# Designing a nanobody against a tetratricopeptide repeat protein

Target, a tetratricopeptide repeat protein from Erysipelotrichaceae: MNFDQQIYKAMILMDKGRENDAITCLKNCIEQAGENMLACARAHGILGEVYCELEDYASAKEHFEYLVEHQNTLETLYDDALSEEIENAKKNLQNMNS

Starting nanobody, numbered sequentially rather than by an antibody scheme: QVQLQESGGGLVQAGGSLRLSCAGSGRSGGFAVMAWFRQAPGKEREFVSSIDLSGDYTVYRDSVKGRFTIARDNAANAVYLQMNSLKPEDTAVYYCAAAYADSTDIYWGQGTQVTVSS

Here is the predicted structure of the unmutated complex.
């Protein structure tokens, strides 16, 4: 299964206002990613945004925290591939704590 | 308990090739990501390349693209770096690094010296 296609499908669902379907898609992506940290981190970042759209900030926080908890590993071993996702997660977490 | 051991370094003339290897031990199961770094004398350690568990996602620093190729053998729990068209600027101690998906720890090898003479 192609993770880029699953991410793209979830983003289309969000654009159509089908946030719960996007969540199902992204959760399936995380389950199927297994030990693929890159795919998991991307899916978690988008899930955080979807839950923010739904004003479910507790769930959003959980997903953004995945990126922050793994920030050192992701930035070290994937270079800058996830830099924007990590920065976005940190900004959202700061806004929720304020 | 988790250990990474590099090998394959040495002295080579500019334009030559070397293949570095790094084998992991101490825990069953594959690393989610394995990577190579290098550190030249008087410089900070710098990222060279990384590869994920599937082998489909590779990253290279710009200065090595087209010359270096990263690969992994999941059955051997190992990562390799094929270094072609070597330049004196590639002279450094090369380090293997790796992480498991369920941990935030990064494991480092002790390094192997690569020296490229002009």
């Amino acid at each position: 299964m192609n993770f880029d296609q699953q991410i793209y499908k979830a983003m289309i669902l969000m654009d159509k206002g089908r946030e719960n379907d996007a969540i199902t898609c992204l959760k399936n992506c995380i389950e199927q990613a297994g030990e693929n940290m890159l795919a998991c981190a991307r899916a978690h970042g988008i899930l955080g945004e979807v839950y923010c759209e739904l004003e479910d900030y507790a769930s959003a926080k959980e997903h953004f925290e995945y990126l922050v908890e793994h920030q050192n590993t992701l930035e070290t071993l994937y270079d800058d591939a996830l830099s924007e996702e990590i920065e976005n997660a940190k900004k959202n977490l700061q806004n929720m704590n304020s | 308990q988790v250990q990474l051991q590099e090998s394959g370094g040495g002295l080579v003339q500019a334009g030559g090739s070397l293949r570095l290897s790094c084998a992991g031990s101490g825990r069953s199961g594959g690393f989610a990501v394995m990577a190579w770094f290098r550190q030249a004398p008087g410089k900070e350690r710098e990222f060279v390349s990384s590869i994920d568990l599937s082998g489909d996602y590779t990253v290279y620093r710009d200065s090595v693209k087209g010359r270096f190729t990263i690969a992994r053998d999941n059955a051997a729990n190992a990562v390799y770096l094929q270094m072609n068209s070597l330049k004196p600027e590639d002279t450094a101690v090369y380090y293997c690094a790796a992480a498991y998906a369920d941990s935030t720890d990064i494991y480092w090898g002790q390094g192997t010296q690569v020296t490229v003479s002009s």

All structures and binding effects here are predicted by computation, not measured.

## Around target Leu77 and Glu35

Q: True or false: relative to the starting design, Ser50Tyr/Ala97Ile would favor binding.

A: False; it is predicted to disfavor binding. Ser50 in CDR2 hydrogen-bonds to the backbone of target Leu77, which Ala97 in CDR3 just brushes. The candidate has no reliable pose, perhaps because larger side chains crowd this spot.

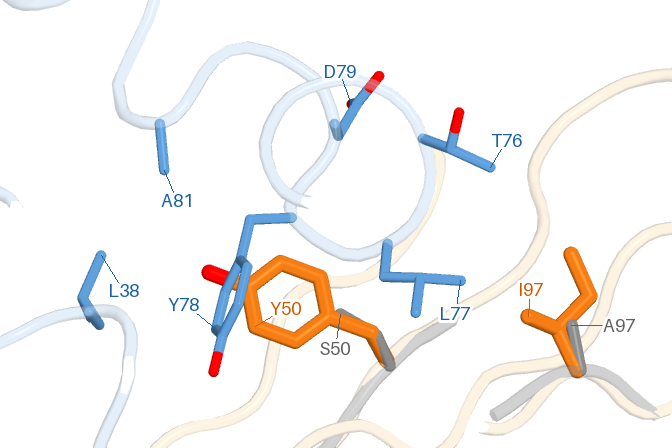
Ser50Tyr/Ala97Ile overlaid on the earlier pose near target Leu77 and Tyr78, with old side chains gray, new ones orange and target residues blue. These views use one predicted model apiece and draw its polar contacts as dashes; a bond that most other predictions lack is treated as absent in the text.

Q: Might Gly30Ile/Leu53Val be expected to bind more poorly?

A: No; it should bind better. In CDR1, Ile30 only grazes target Glu35, as glycine did. In CDR2, Val53 nestles against target Glu35 and Asn36, where leucine scarcely reached Glu35. The compact branch may fit better, though neither mutation is tested alone. Both carry forward.

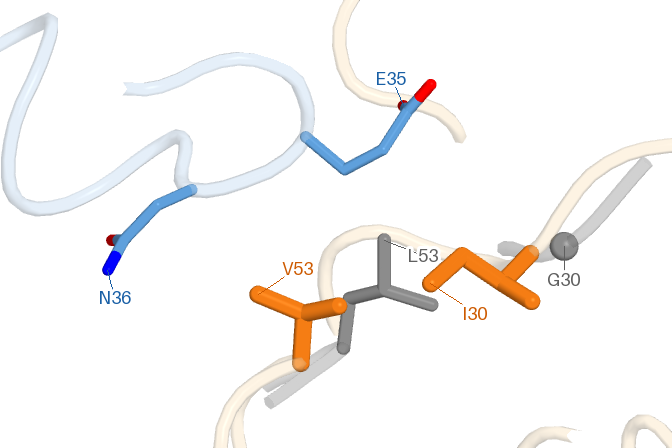
Gly30Ile/Leu53Val with target Glu35 and Asn36.

Q: Does Ser50Arg/Ala98Leu improve complementarity at the interface?

A: No, predicted binding worsens greatly. Long arginine replaces the serine bonded to target Leu77, and leucine replaces a CDR3 alanine at that residue's edge. No dependable pose emerges, so crowding is only an inference.

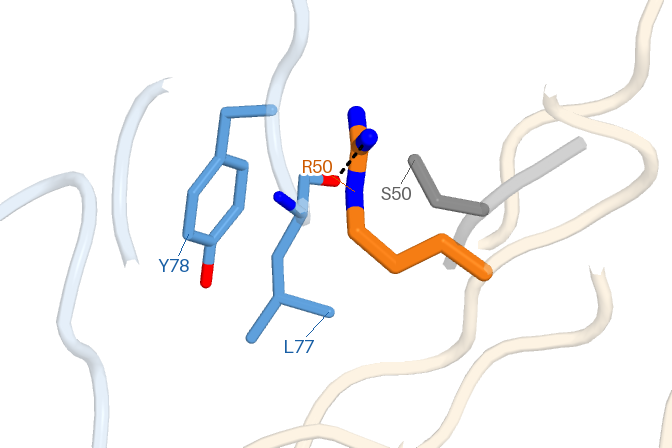
Ser50Arg with target Leu77 and Tyr78.

Q: Is Ser50Phe/Asp52Leu likely to strengthen binding?

A: No, it is predicted to weaken it greatly, leaving the pose uncertain. Phenylalanine lacks serine's hydroxyl for bonding to target Leu77, and leucine removes a CDR2 charge lying lightly against target Asn36 and Tyr78. Every bulky replacement of Ser50 has fared poorly, though always alongside another mutation.

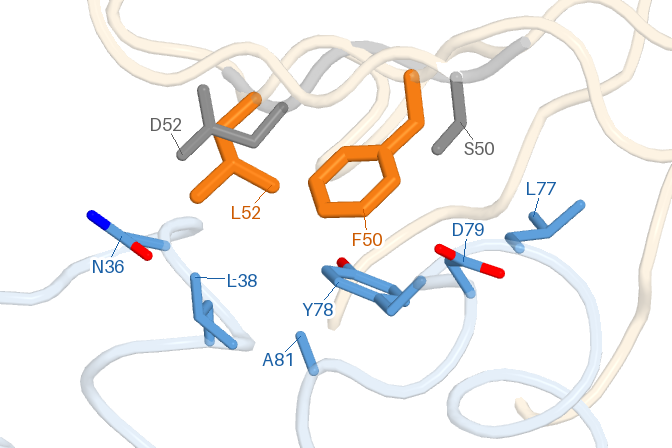
Ser50Phe/Asp52Leu with target Asn36, Leu77 and Tyr78.

Q: Would you expect Val59Arg/Ala101Lys to loosen the binder's hold?

A: No, the predicted hold tightens. In CDR2, Val59 rested against target Asp79, whereas Arg59 forms salt bridges with Asp79 and Asp80. In CDR3, Ala101 lay against target Glu35; Lys101 also reaches Met37 and Cys40 and hydrogen-bonds to the Gly34 backbone, although binder Ala32 loses its packing on Met37. Long, positive side chains plausibly suit these acidic loops. Both are kept.

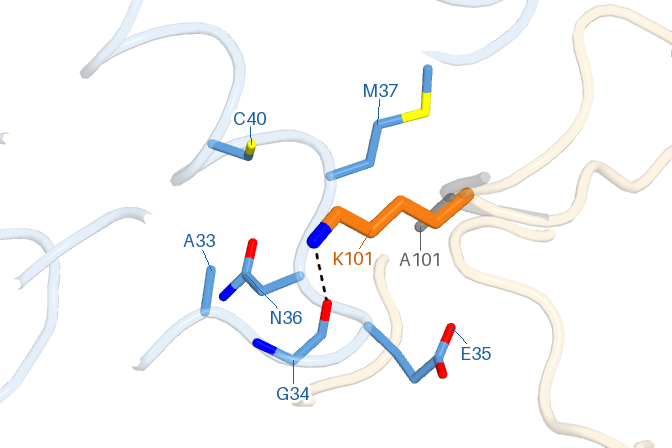
Ala101Lys with target Gly34, Glu35, Met37 and Cys40.

## CDR contacts along the target's helices and loops

Q: True or false: relative to the best design so far, Tyr57Gln/Ile106Met would favor binding.

A: False; it should strongly disfavor binding. Tyr57 in CDR2 covers target Leu38, Tyr78 and Ala81, while Ile106 in CDR3 lies along target Asn72, Thr73, Thr76 and Leu77. Flexible chains may replace the ring and branch poorly, but no clear pose is available to show this.

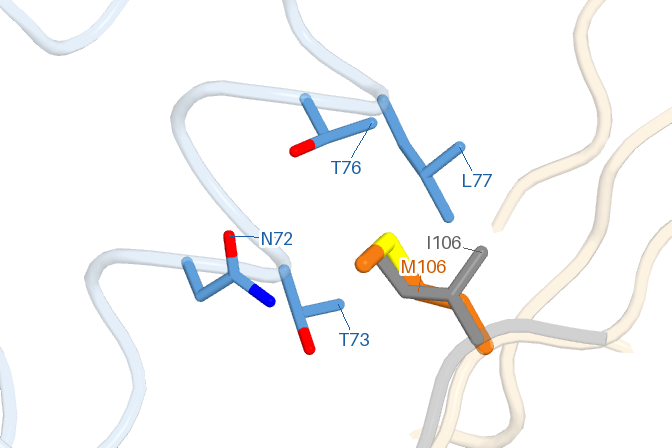
Ile106Met with target Asn72, Thr73, Thr76 and Leu77.

Q: Might Ala32Leu/Asp52Trp be expected to bind more poorly?

A: Yes, much poorer binding is expected. Ala32 in CDR1 skims target Glu35, Met37 and Tyr78, and binder Asp52 skims target Asn36 and Tyr78. Enlarging both leaves no trustworthy pose, suggesting that light contact need not mean spare room.

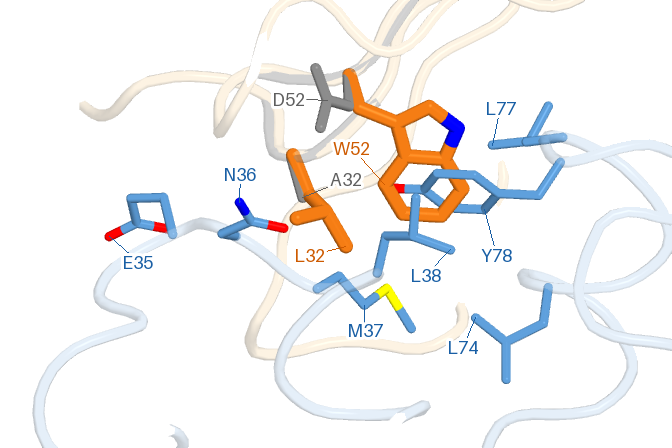
Ala32Leu/Asp52Trp overlaid on the earlier pose near target Asn36, Met37 and Tyr78.

Q: Does Ile30Leu/Ala99Gly improve the fit to the target?

A: No, predicted binding worsens. Leu30 grazes target Glu35 as isoleucine did. In CDR3, Gly99 keeps alanine's faint contact with target Leu77 but not Thr73. Binder Phe37 loses its packing on Leu77, while binder Asp102 gains a backbone hydrogen bond to target His70. Glycine may make the loop too flexible.

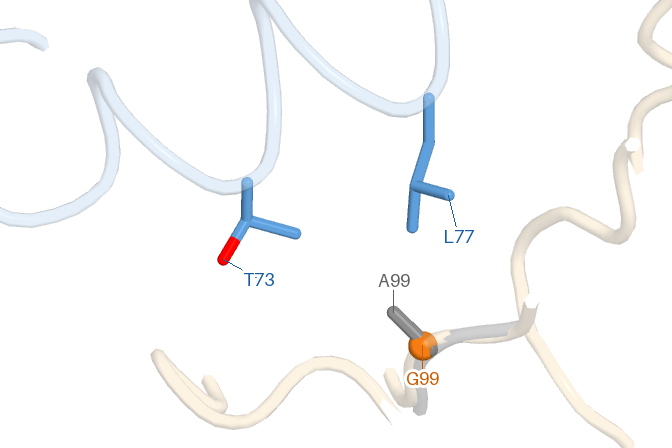
Ala99Gly with target Thr73 and Leu77.

Q: Is Ala32Gly/Ala97Pro likely to strengthen binding?

A: No, it probably weakens it greatly, and no reliable pose is predicted. Both alanines touch the target only lightly, Ala32 near Met37 and Ala97 at Leu77. Glycine frees the backbone and proline constrains it, so either could distort its loop.

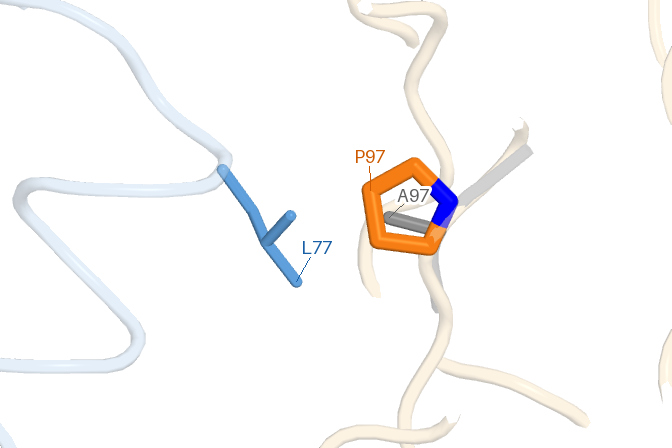
Ala32Gly/Ala97Pro, showing Ala97Pro overlaid on the earlier pose near target Leu77.

## The target's Leu38 patch and Glu69–Leu77 stretch

Q: Would you expect Tyr57Trp to loosen the binder's hold?

A: No, it is predicted to tighten it. Tryptophan covers the same target residues, Leu38, Tyr78 and Ala81, and binder Arg59 loses both salt bridges, so the contacts alone do not explain the gain. The ring may better suit this largely nonpolar patch. Trp57 carries forward.

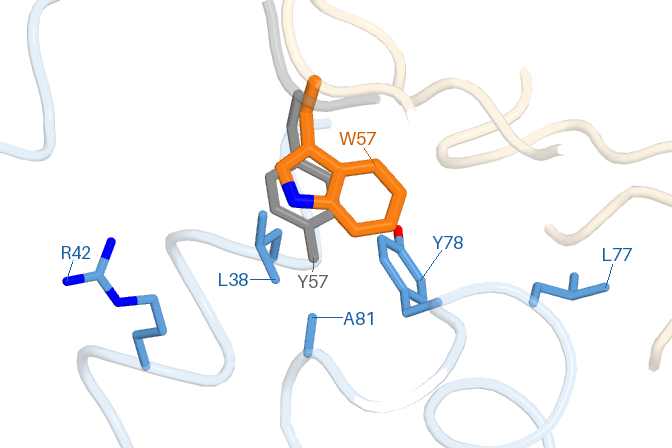
Tyr57Trp with target Leu38, Tyr78 and Ala81.

Q: True or false: relative to the best design so far, Trp57Met would favor binding.

A: False; it is expected to disfavor binding strongly. Methionine keeps target Leu38 but loses Tyr78 and Ala81. Binder Arg59 gains packing and a backbone hydrogen bond at Tyr78, plus a salt bridge with target Asp80, yet these apparently cannot replace a flat aromatic face.

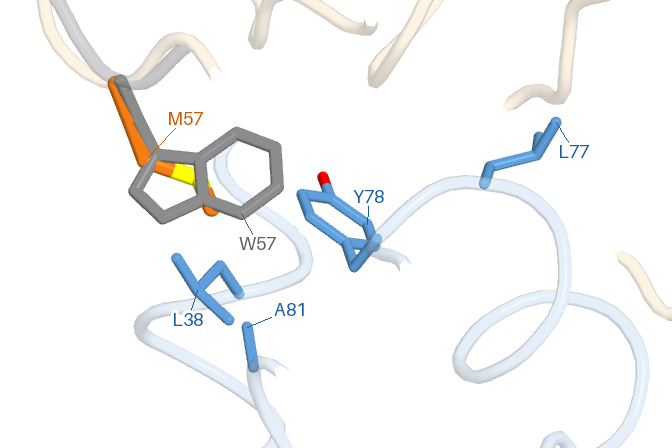
Trp57Met with target Leu38, Tyr78 and Ala81.

Q: Might Thr104His/Ile106Leu be expected to bind more poorly?

A: Yes, it should bind far more poorly. In CDR3, His104 keeps threonine's packing on target Glu69 and adds a hydrogen bond to its backbone, and binder Arg59 regains both salt bridges. However, Leu106 retains only target Thr76 and Leu77, losing Asn72 and Thr73. Isoleucine's branching may fit this helix better, though the mutations are not separated.

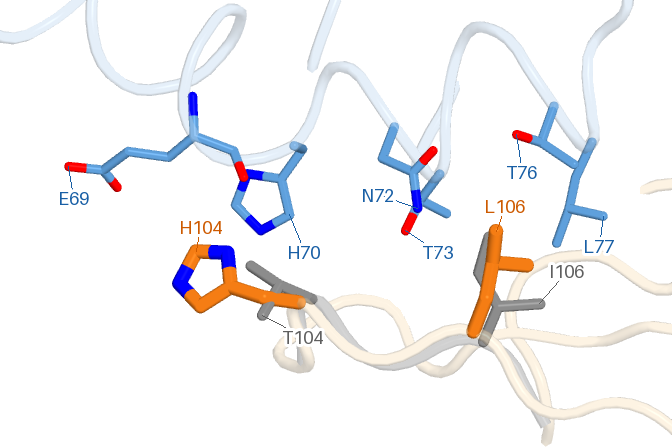
Thr104His/Ile106Leu with target Glu69, Asn72, Thr73 and Thr76.

Q: Does Ala35Phe/Ile106Met improve complementarity at the interface?

A: No, predicted binding worsens sharply, with no convincing pose. Ala35 in CDR1 barely reaches target Leu77, and a ring might not fit there. Methionine again removes the branched side chain lying along the target helix. Either could be responsible.

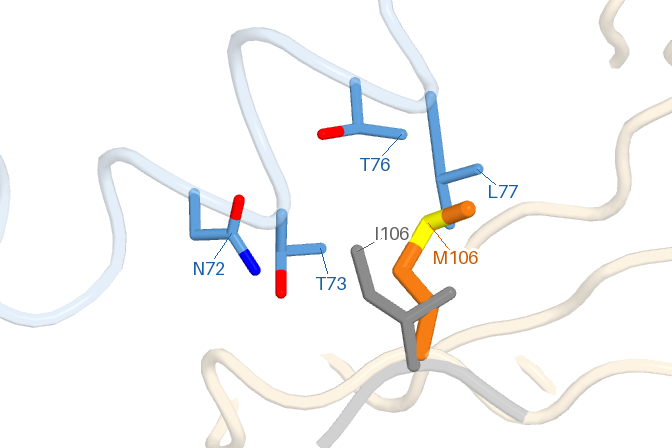
Ile106Met overlaid on the earlier pose near target Asn72, Thr73, Thr76 and Leu77.

Q: Is Trp57Tyr/Lys101Leu likely to strengthen binding?

A: No, a large weakening is predicted. Tyr57 keeps target Leu38 and Tyr78 but loses Ala81. Leu101 keeps target Glu35 and Met37 but loses Gly34 and Cys40. Its new backbone hydrogen bond to target His70 apparently cannot compensate, nor can gains by binder Ala32, Asp52 and Arg59 at target Met37, Asn36 and Tyr78, respectively.

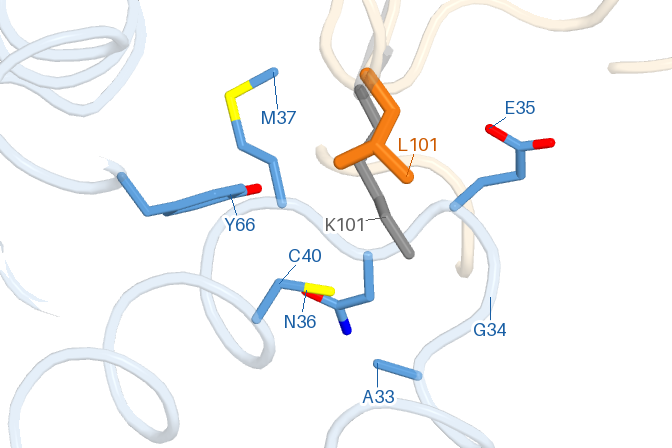
Lys101Leu with target Gly34, Glu35, Met37 and Cys40.

Q: Would you expect Trp57Phe to loosen the binder's hold?

A: No, the predicted hold is about the same, and Trp57 stays. Phenylalanine still spans target Leu38, Tyr78 and Ala81. An aromatic face thus seems more important than ring size, and tyrosine's hydroxyl may be a drawback here.

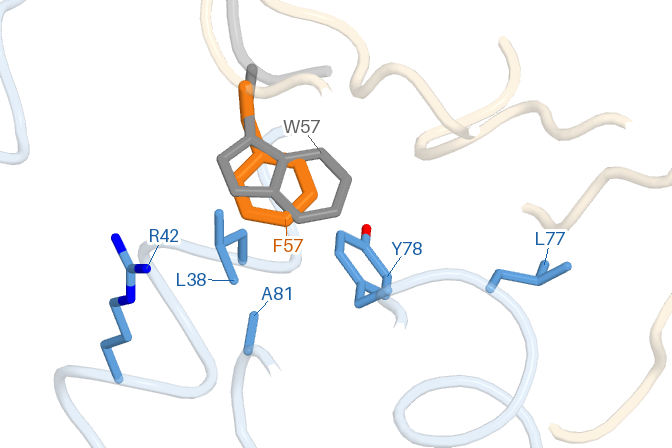
Trp57Phe with target Leu38, Tyr78 and Ala81.

## CDR1 and CDR3 near target Leu77, His70 and Gly34

Q: True or false: relative to the best design so far, Val33Leu/Ala97Ile would favor binding.

A: False; predicted binding falls sharply, and the pose shifts. Val33 in CDR1 sits against target Leu77 and Tyr78, whereas Leu33 meets Thr73, Thr76 and Leu77. Ile97 makes no lasting contact. Binder Ser50 trades its backbone partner from Leu77 to Thr76, and framework Phe37 and Phe47 lose target Leu77 and Asp79, respectively. Binder Ala32 gains target Met37 and Arg59 bonds to the Thr76 backbone, but the added bulk seems to unseat the nanobody.

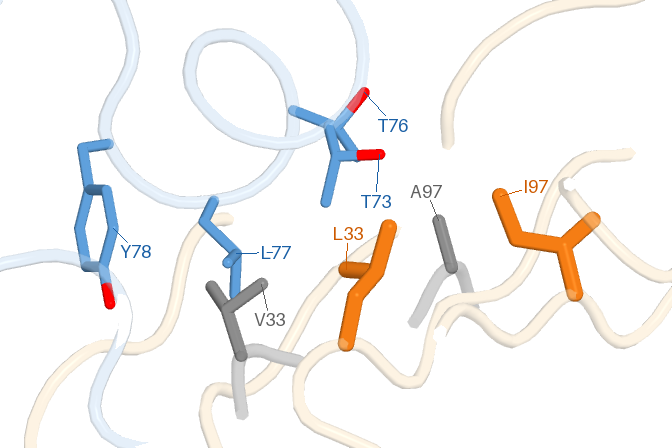
Val33Leu/Ala97Ile with target Thr73, Thr76, Leu77 and Tyr78.

Q: Might Ser103His be expected to bind more poorly?

A: No; binding should be similar. Both side chains at this CDR3 position only brush target His70 and Thr73, which suggests a tolerant edge, although binder Thr104 loses its packing on target Glu69. Ser103 stays.

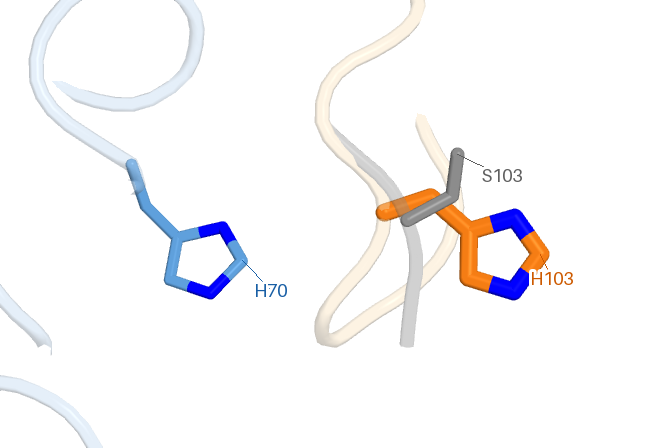
Ser103His with target His70.

Q: Does Lys101Leu improve the fit to the target?

A: No, predicted binding worsens. Leucine keeps target Glu35 and Met37 but loses Cys40 and both the packing and hydrogen bond at Gly34, while binder Ala32 regains Met37. This lone mutation suggests that lysine's reach and charged tip matter. Lys101 stays.

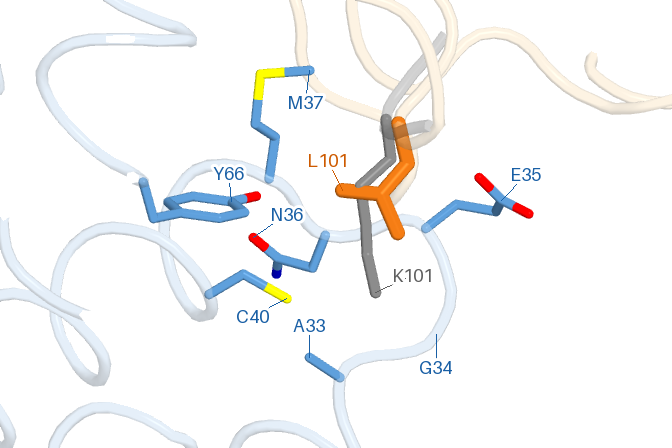
Lys101Leu with target Gly34, Glu35, Met37 and Cys40.

## The complete interface

The best design overall carries Gly30Ile/Leu53Val/Tyr57Trp/Val59Arg/Ala101Lys. It has a confidently modelled interface and is predicted to bind far better than the starting nanobody.

Final sequence: QVQLQESGGGLVQAGGSLRLSCAGSGRSGIFAVMAWFRQAPGKEREFVSSIDVSGDWTRYRDSVKGRFTIARDNAANAVYLQMNSLKPEDTAVYYCAAAYKDSTDIYWGQGTQVTVSS

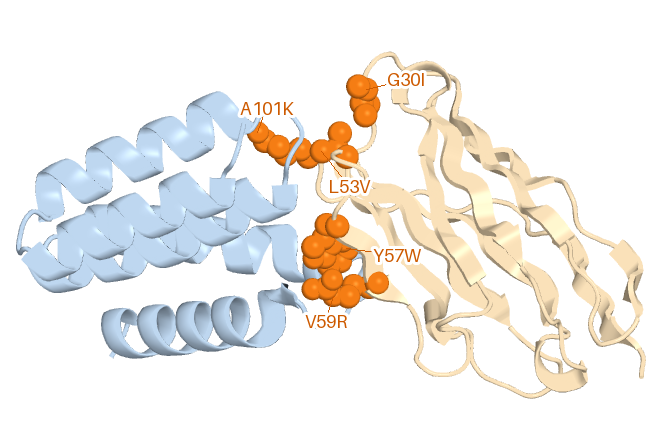
The final complex, with the target pale blue, the binder pale orange and side chains that differ from the start as orange spheres.

The predictions favor tryptophan or phenylalanine at binder position 57, covering target Leu38, Tyr78 and Ala81, and lysine at 101, reaching the target's Gly34 backbone. Compact Val53 against target Glu35 and Asn36 also appears useful, as does Arg59 beside target Asp79, though each arrived with another mutation and the arginine's salt bridges do not persist.

Around target Thr76 and Leu77, the predictions favor keeping small, hydrogen-bonding Ser50 and branched Val33 and Ile106, supported by framework Phe37 and Trp108. Binder Phe47 and Thr104 add packing on target Asp79 and Glu69, respectively.

They disfavor methionine at 57 and leucine at 101. On the weaker evidence of paired mutations, they also argue against added bulk beside target Leu77, nonpolar replacements for binder Asp52, and glycine or proline in place of the binder's alanines at 32, 97 and 99.